Q: What are the two sequences?

A: The target is a bacterial YgiT-type zinc finger domain-containing protein: MKCMSCKYGEMEEAKTTYFAQLNDCYVIIENVPCMKCSQCGDEFLKSSAAEKIDDILDGIEKIASKIYILDYATAA

The starting binder is a nanobody: QVQLQESGGGLVQPGGSLRLSCAASGTTLRLLNLGWYRQAPGKERELVASISFQGILAYAESVEGRFTISRDNVKNTLYLQMNSLKPEDTAMYYCRDKDTRSWGQGTQVTVSS

Predicted complex (target, then binder):
Amino acid sequence: MKCMSCKYGEMEEAKTTYFAQLNDCYVIIENVPCMKCSQCGDEFLKSSAAEKIDDILDGIEKIASKIYILDYATAA
Amino acid sequence: QVQLQESGGGLVQPGGSLRLSCAASGTTLRLLNLGWYRQAPGKERELVASISFQGILAYAESVEGRFTISRDNVKNTLYLQMNSLKPEDTAMYYCRDKDTRSWGQGTQVTVSS
Repeated sequence: MKCMSCKYGEMEEAKTTYFAQLNDCYVIIENVPCMKCSQCGDEFLKSSAAEKIDDILDGIEKIASKIYILDYATAA
Repeated sequence: QVQLQESGGGLVQPGGSLRLSCAASGTTLRLLNLGWYRQAPGKERELVASISFQGILAYAESVEGRFTISRDNVKNTLYLQMNSLKPEDTAMYYCRDKDTRSWGQGTQVTVSS
């Protein structure tokens, strides 16, 4: 599979970390499955994973914590 | 709060191209996780493409290889280059700040012969 960005690299399965800044806190989601280009390093998520991230962020409750660190596989 | 304004929609023949723009204003000191969504009549709004603050990309399967999302951090502008357009791409296209859930007003893309 060729990289959609650079057109030259092969895409490899990888994990990445997603950072978000909500109004009241920061969220770090670890171990997000992605495809990474072996040449340019661009990382791609399936649209379903991008939508799951949105759902995870929707589920963050307002509490005293300013930083949440979550695991993609176990987060809601 | 971020404000989003889309432009670049229009009528185009099948196989044609359009470039959508989304100007983001109001806050440039945030981690901007941005996306393009679309809604065709009678259908739910769906993710087309997104780009995270770090540059992580996502595309709907239906647009892979035809659409390219990009961002100009100097102009605070999000782009969607749409090539090889098909009638099924006809929809209202919306820009979104994914973290604040802010939406733009939308720009219509119509692909018909």

Q: Where does it sit?

A: CDR2 pairs backbone to backbone with the target's strand at Glu43 to Leu45, CDR1 meets the stretch from Tyr18 to Gln21, and basic CDR3 residues reach Asp54 and Asp58 on a target helix. Numbering is sequential along each chain, not by an antibody scheme. All structures and binding outcomes here are computed; none is measured.

Q: What does D99S do in CDR3?

A: Predicted affinity is about the same. Asp99 rests against the target's Ala20, Gln21 and Leu22, whereas serine makes a hydrogen bond to the Gln21 backbone. Binder Leu31 loses its own bond to Gln21, so gains and losses may cancel. The start remains the working design.

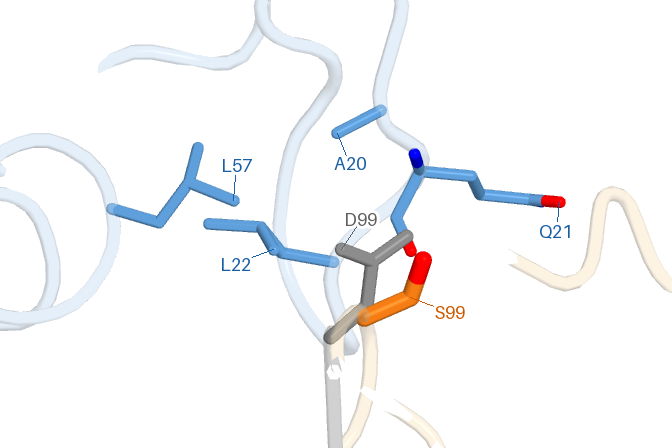
D99S beside target Ala20, Gln21 and Leu22, with the old side chain gray, the new one orange and target residues blue. Only one of the repeated predictions is pictured each time, with dashes for its possible hydrogen bonds; the description keeps to bonds found in a majority of the models.

Q: And L31P in CDR1?

A: It scores level with the start and is not kept. Leu31 touches target Gln21 and bonds to it through the backbone. Proline, which has no backbone NH, loses that bond but lies against both Phe19 and Gln21, suggesting the bond is dispensable.

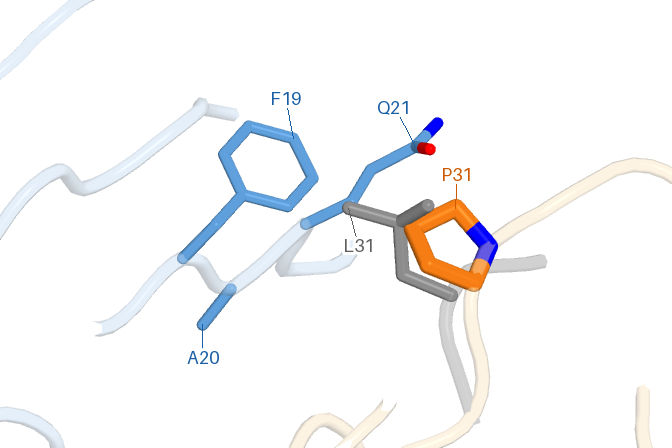
L31P with target Phe19, Ala20 and Gln21.

Q: What about D99N?

A: Predicted affinity barely moves, so the start stays. The neutral amide bonds to the target's Gln21 backbone but gives up Ala20 and Leu22. As with serine, the negative charge appears unnecessary here.

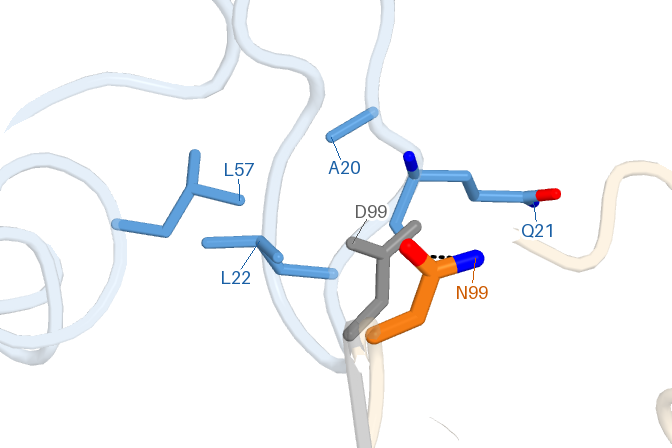
D99N with target Ala20, Gln21 and Leu22.

Q: How does L57F/K98S/D99E fare?

A: It scores above the start and becomes the working design. In CDR2, Phe57 keeps leucine's backbone pairing and contact with target Phe44, and its larger ring also reaches Asp42. Ser98 trades lysine's salt bridge with target Asp54 for a bond to the Gln21 backbone. Glu99 shifts toward target Leu22 and Asn23, pairing with the latter's backbone. Any of the three replacements could account for the gain.

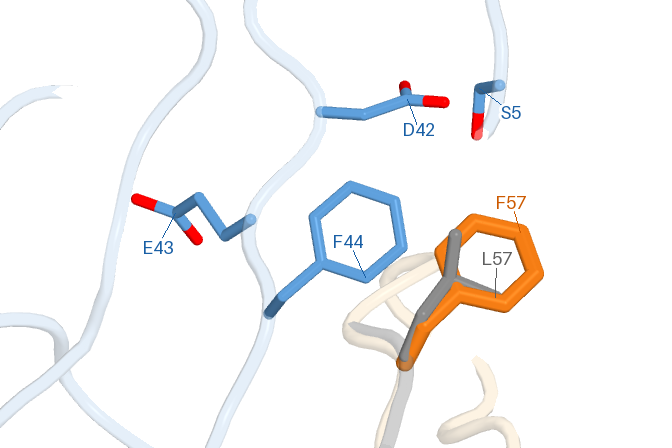
L57F with target Asp42, Glu43 and Phe44.

Q: What happens with N33L/Q54W/F57L?

A: Predicted affinity is far lower, and the variant is dropped. Binder Asn33 bonds to target Tyr18 and the Phe19 backbone, and binder Gln54 to the backbone of Thr17 and Phe19. Leucine and tryptophan touch this strand without making those bonds. Leu57 keeps phenylalanine's contacts, so the lost polar pairing is the likelier cause.

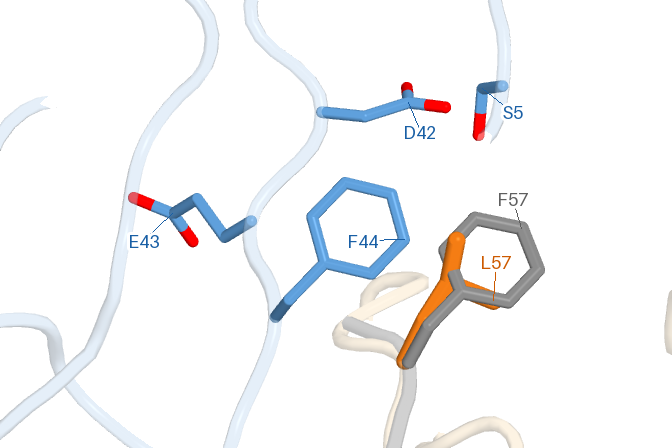
F57L with target Asp42, Glu43 and Phe44.

Q: And S50W/E99H/R101M?

A: This scores below the working design and is set aside. Ser50 only grazes the target, while tryptophan reaches its Tyr18, Leu45, Ala50 and Ile53. However, His99 loses target Asn23, and Met101 has no stable contact where arginine forms salt bridges with target Asp54 and Asp58. The added hydrophobic contact may not repay these losses.

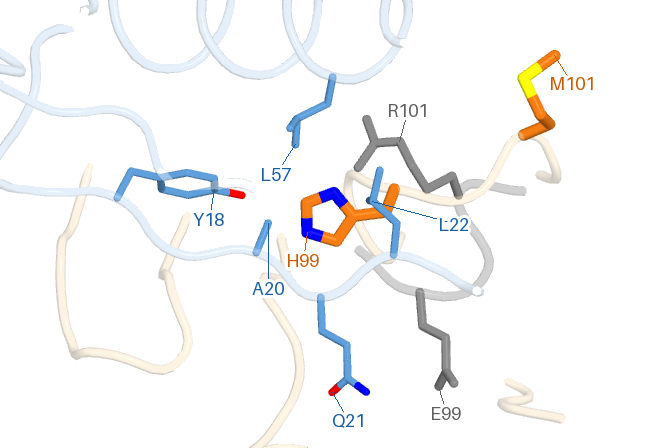
E99H and R101M near target Gln21, Leu22 and Leu57, with the old binder laid onto the new pose.

Q: What comes of Y59G/S98G/R101K?

A: Predicted affinity is much lower, so none is kept. Gly59 gains a backbone bond with target Leu45 but loses tyrosine's packing against Met4 and Phe44. Gly98 no longer holds target Gln21. Lys101 retains the bridge to target Asp58 but not to Asp54. Two new glycines may also make the binder more flexible.

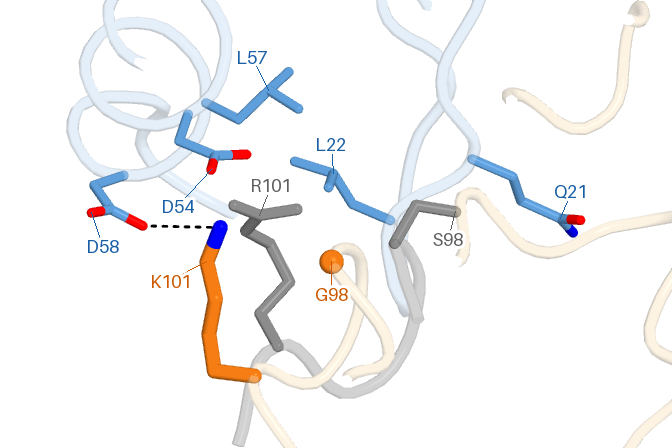
R101K and S98G with target Gln21, Asp54 and Asp58.

Q: What is the result of L34A/S52T/G55R?

A: Predicted affinity is higher, and this is the new working design. Gly55 hardly reaches the target, whereas Arg55 forms a salt bridge with its Asp42 and pairs with the Glu43 backbone. Thr52 sits against target Tyr18 as serine does, and position 34 has no lasting contact either way. A positive charge beside an acidic strand is a plausible explanation, though it is not isolated.

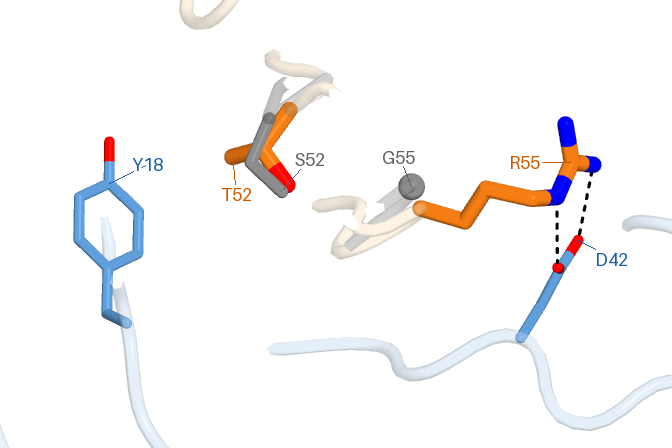
G55R and S52T with target Asp42 and Tyr18.

Q: How about Q54T/R55N/F57L?

A: The variant scores below the working design and is discarded. Thr54, shorter than glutamine, loses the target's Thr17 and Phe19. Asn55 offers target Asp42 a neutral hydrogen bond instead of a salt bridge and stops pairing with Glu43. Leu57 preserves its contacts, which points toward the other two replacements.

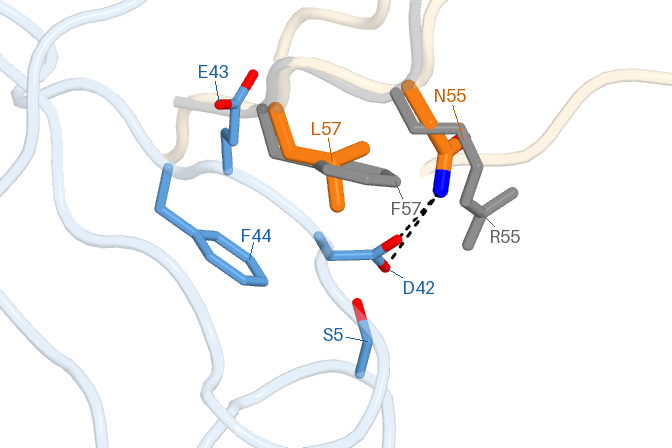
F57L and R55N with target Asp42, Glu43 and Phe44.

Q: What does F57W do alone?

A: There is little change in predicted affinity, and Phe57 stays. Tryptophan keeps the packing on target Asp42 and Phe44 and the backbone pairing, and adds a hydrogen bond to Asp42. The site seems to accept a larger ring without rewarding it.

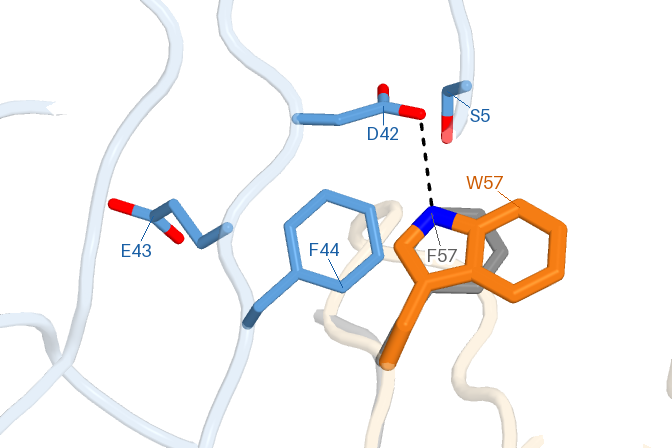
F57W with target Asp42, Glu43 and Phe44.

Q: And L29S in CDR1?

A: It scores above the working design and takes its place. Neither leucine nor serine holds the target, so direct contact does not explain this. Elsewhere, binder Tyr37 gains target Glu51, Ser98 bonds to target Asp54, and Glu99 leaves target Leu22 and bonds to the Gln21 backbone. The effect may be indirect, through loop shape.

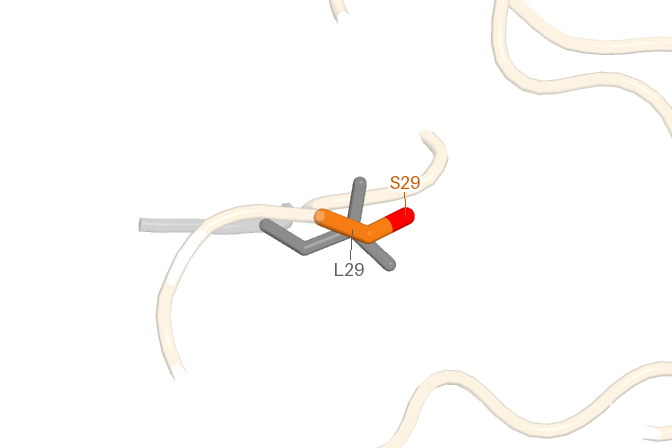
L29S, with no target residue close enough to be drawn.

Q: What about F57N?

A: Predicted affinity is far lower, so phenylalanine is retained. Asparagine still touches target Phe44 and pairs with Leu45, but loses Asp42 and the backbone bond with Glu43. Binder Arg55 also loses its hold on both. A bulky, largely nonpolar side chain here probably keeps this part of CDR2 seated.

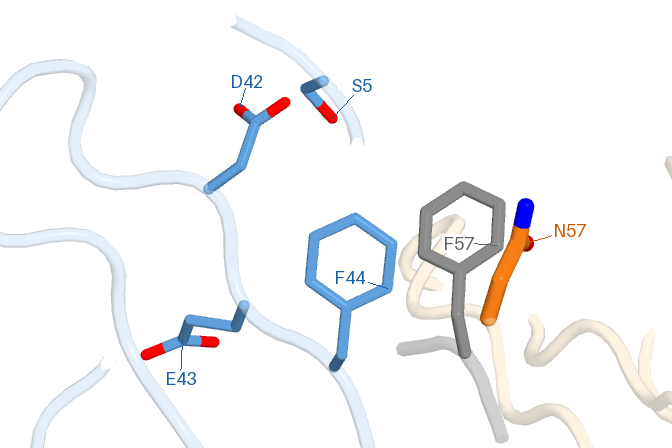
F57N with target Asp42, Glu43 and Phe44.

Q: How does T52G turn out?

A: It scores far below the working design and is not adopted. Glycine has no side chain to meet target Tyr18, and binder Gln54 loses both bonds to the target backbone. Threonine may therefore both cover the ring and position its neighbour in the loop.

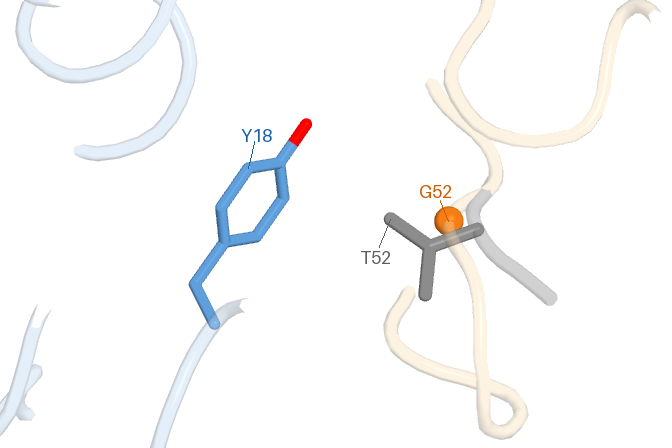
T52G with target Tyr18.

Q: What follows from S98N?

A: Predicted affinity is lower, and Ser98 stays. Serine's hydroxyl bonds to target Asp54, while the larger amide only brushes Tyr18, Leu22 and Asp54. Binder Arg101 gains salt bridges, but binder Arg30 and Asn33 lose bonds to target Gln21 and Tyr18. Asparagine seems to fit this spot less well.

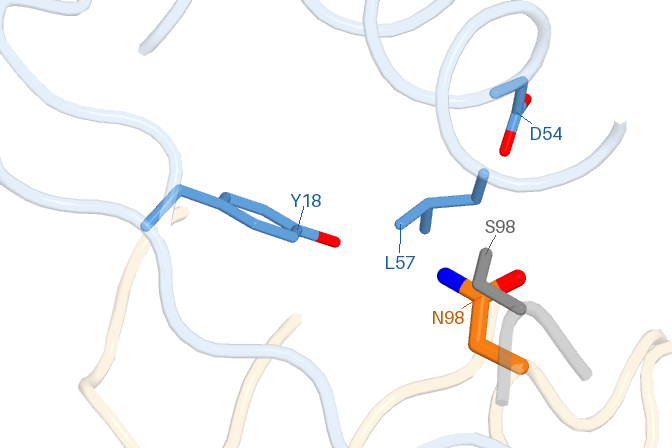
S98N with target Tyr18, Asp54 and Leu57.

Q: And Y59G/R96Y/S98D?

A: This scores far below the working design and is dropped. The complex cannot be placed reliably, so the new contacts are unknown. The replacements remove Tyr59 from target Met4, Arg96 from its bridges with target Asp54 and Asp58, and Ser98 from Asp54. Losing a positive charge and adding a negative one beside those acids could be repulsive.

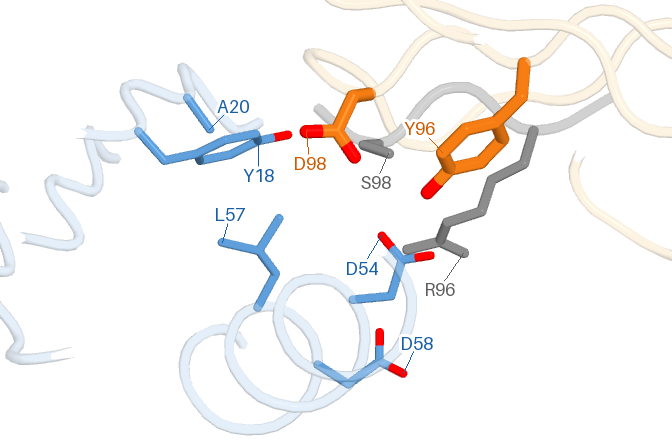
S98D and R96Y with target Asp54 and Asp58.

Q: What does F53I/Q54M/I56K give?

A: Much lower predicted affinity, leaving the working design unchanged. Ile53 scarcely touches target Phe19, which phenylalanine packs against, and Met54 loses glutamine's bonds to the target backbone. Lys56 gains bonds to target Thr16 and Thr17 and a salt bridge with Glu43, but gives up isoleucine's contact with Tyr18 and Leu45. The new polar contacts apparently do not compensate.

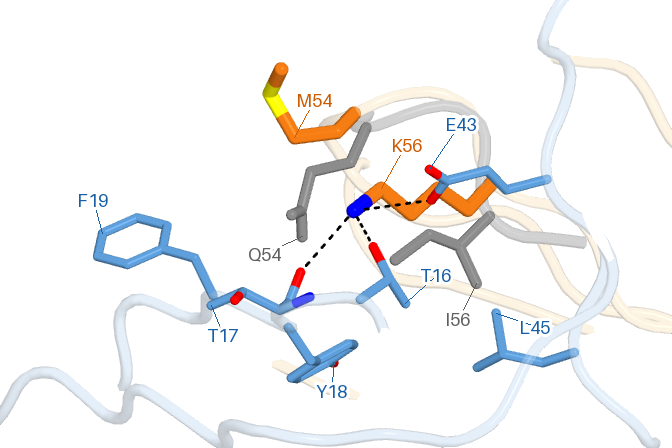
I56K and Q54M with target Thr16 to Phe19, Glu43 and Leu45.

Q: How does R30S/T52W/R96N compare?

A: It scores far below the working design and is not kept. Ser30 loses arginine's bond to target Gln21, and Asn96 loses the bridges to target Asp54 and Asp58. Trp52 extends beyond target Tyr18 to Leu45 and Ile53, while binder Asn33 loses its Tyr18 bond. Crowding or the missing arginines could be responsible.

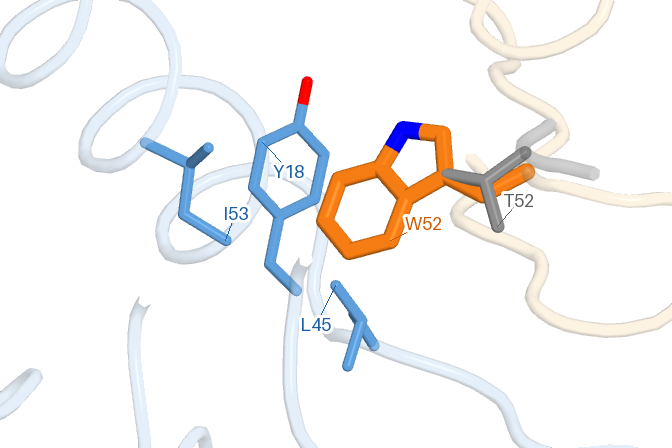
T52W with target Tyr18, Leu45 and Ile53.

Q: And E99M?

A: Predicted affinity is essentially unchanged, and Glu99 stays. Methionine gives up the bond to the target's Gln21 backbone, but lies against Gln21 and Leu22 and pairs with the Asn23 backbone. Again, this position seems not to need a charge.

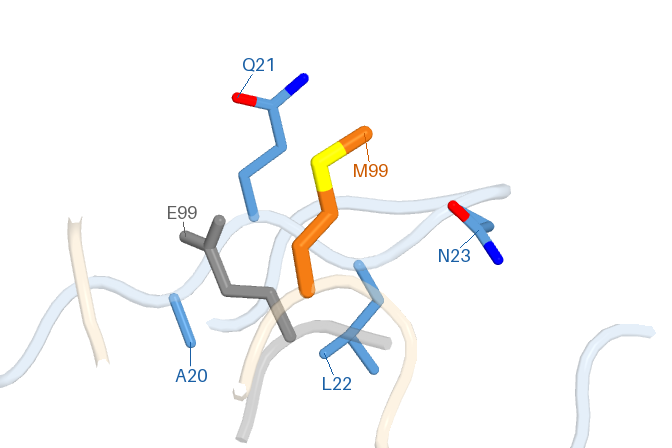
E99M with target Gln21, Leu22 and Asn23.

Q: Which design is best overall?

A: The one carrying L29S/L34A/S52T/G55R/L57F/K98S/D99E. It scores far above the start, and its interface is predicted with confidence.

Its sequence is: QVQLQESGGGLVQPGGSLRLSCAASGTTSRLLNAGWYRQAPGKERELVASITFQRIFAYAESVEGRFTISRDNVKNTLYLQMNSLKPEDTAMYYCRDSETRSWGQGTQVTVSS

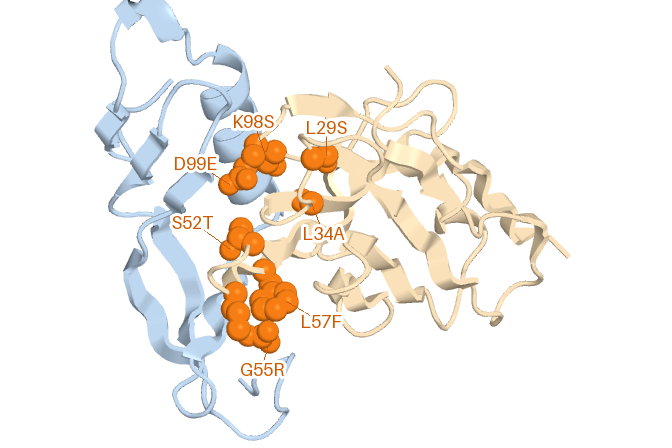
The final complex, with the target pale blue, the binder pale orange and side chains that differ from the start as orange spheres.

Q: What does this target want from a binder?

A: The predictions favor a CDR2 paired with the target's Glu43 to Leu45 strand. Single replacements support phenylalanine or tryptophan at binder position 57, threonine over glycine at 52 against target Tyr18, serine over asparagine at 98 by target Asp54, and serine over leucine at 29, outside the contact surface. Position 99 accepts varied side chains.

Combined replacements suggest, less firmly, keeping the binder's Asn33 and Gln54 to bond with the target backbone at Thr17 and Phe19, and its Phe53, Ile56 and Tyr59 for packing. They also favor arginine at 55, facing target Asp42, and at 96 and 101, near the acidic helix. The predictions discourage a small polar residue at 57, glycine at 52, and combinations that strip those backbone bonds or give up the arginines for added bulk or negative charge.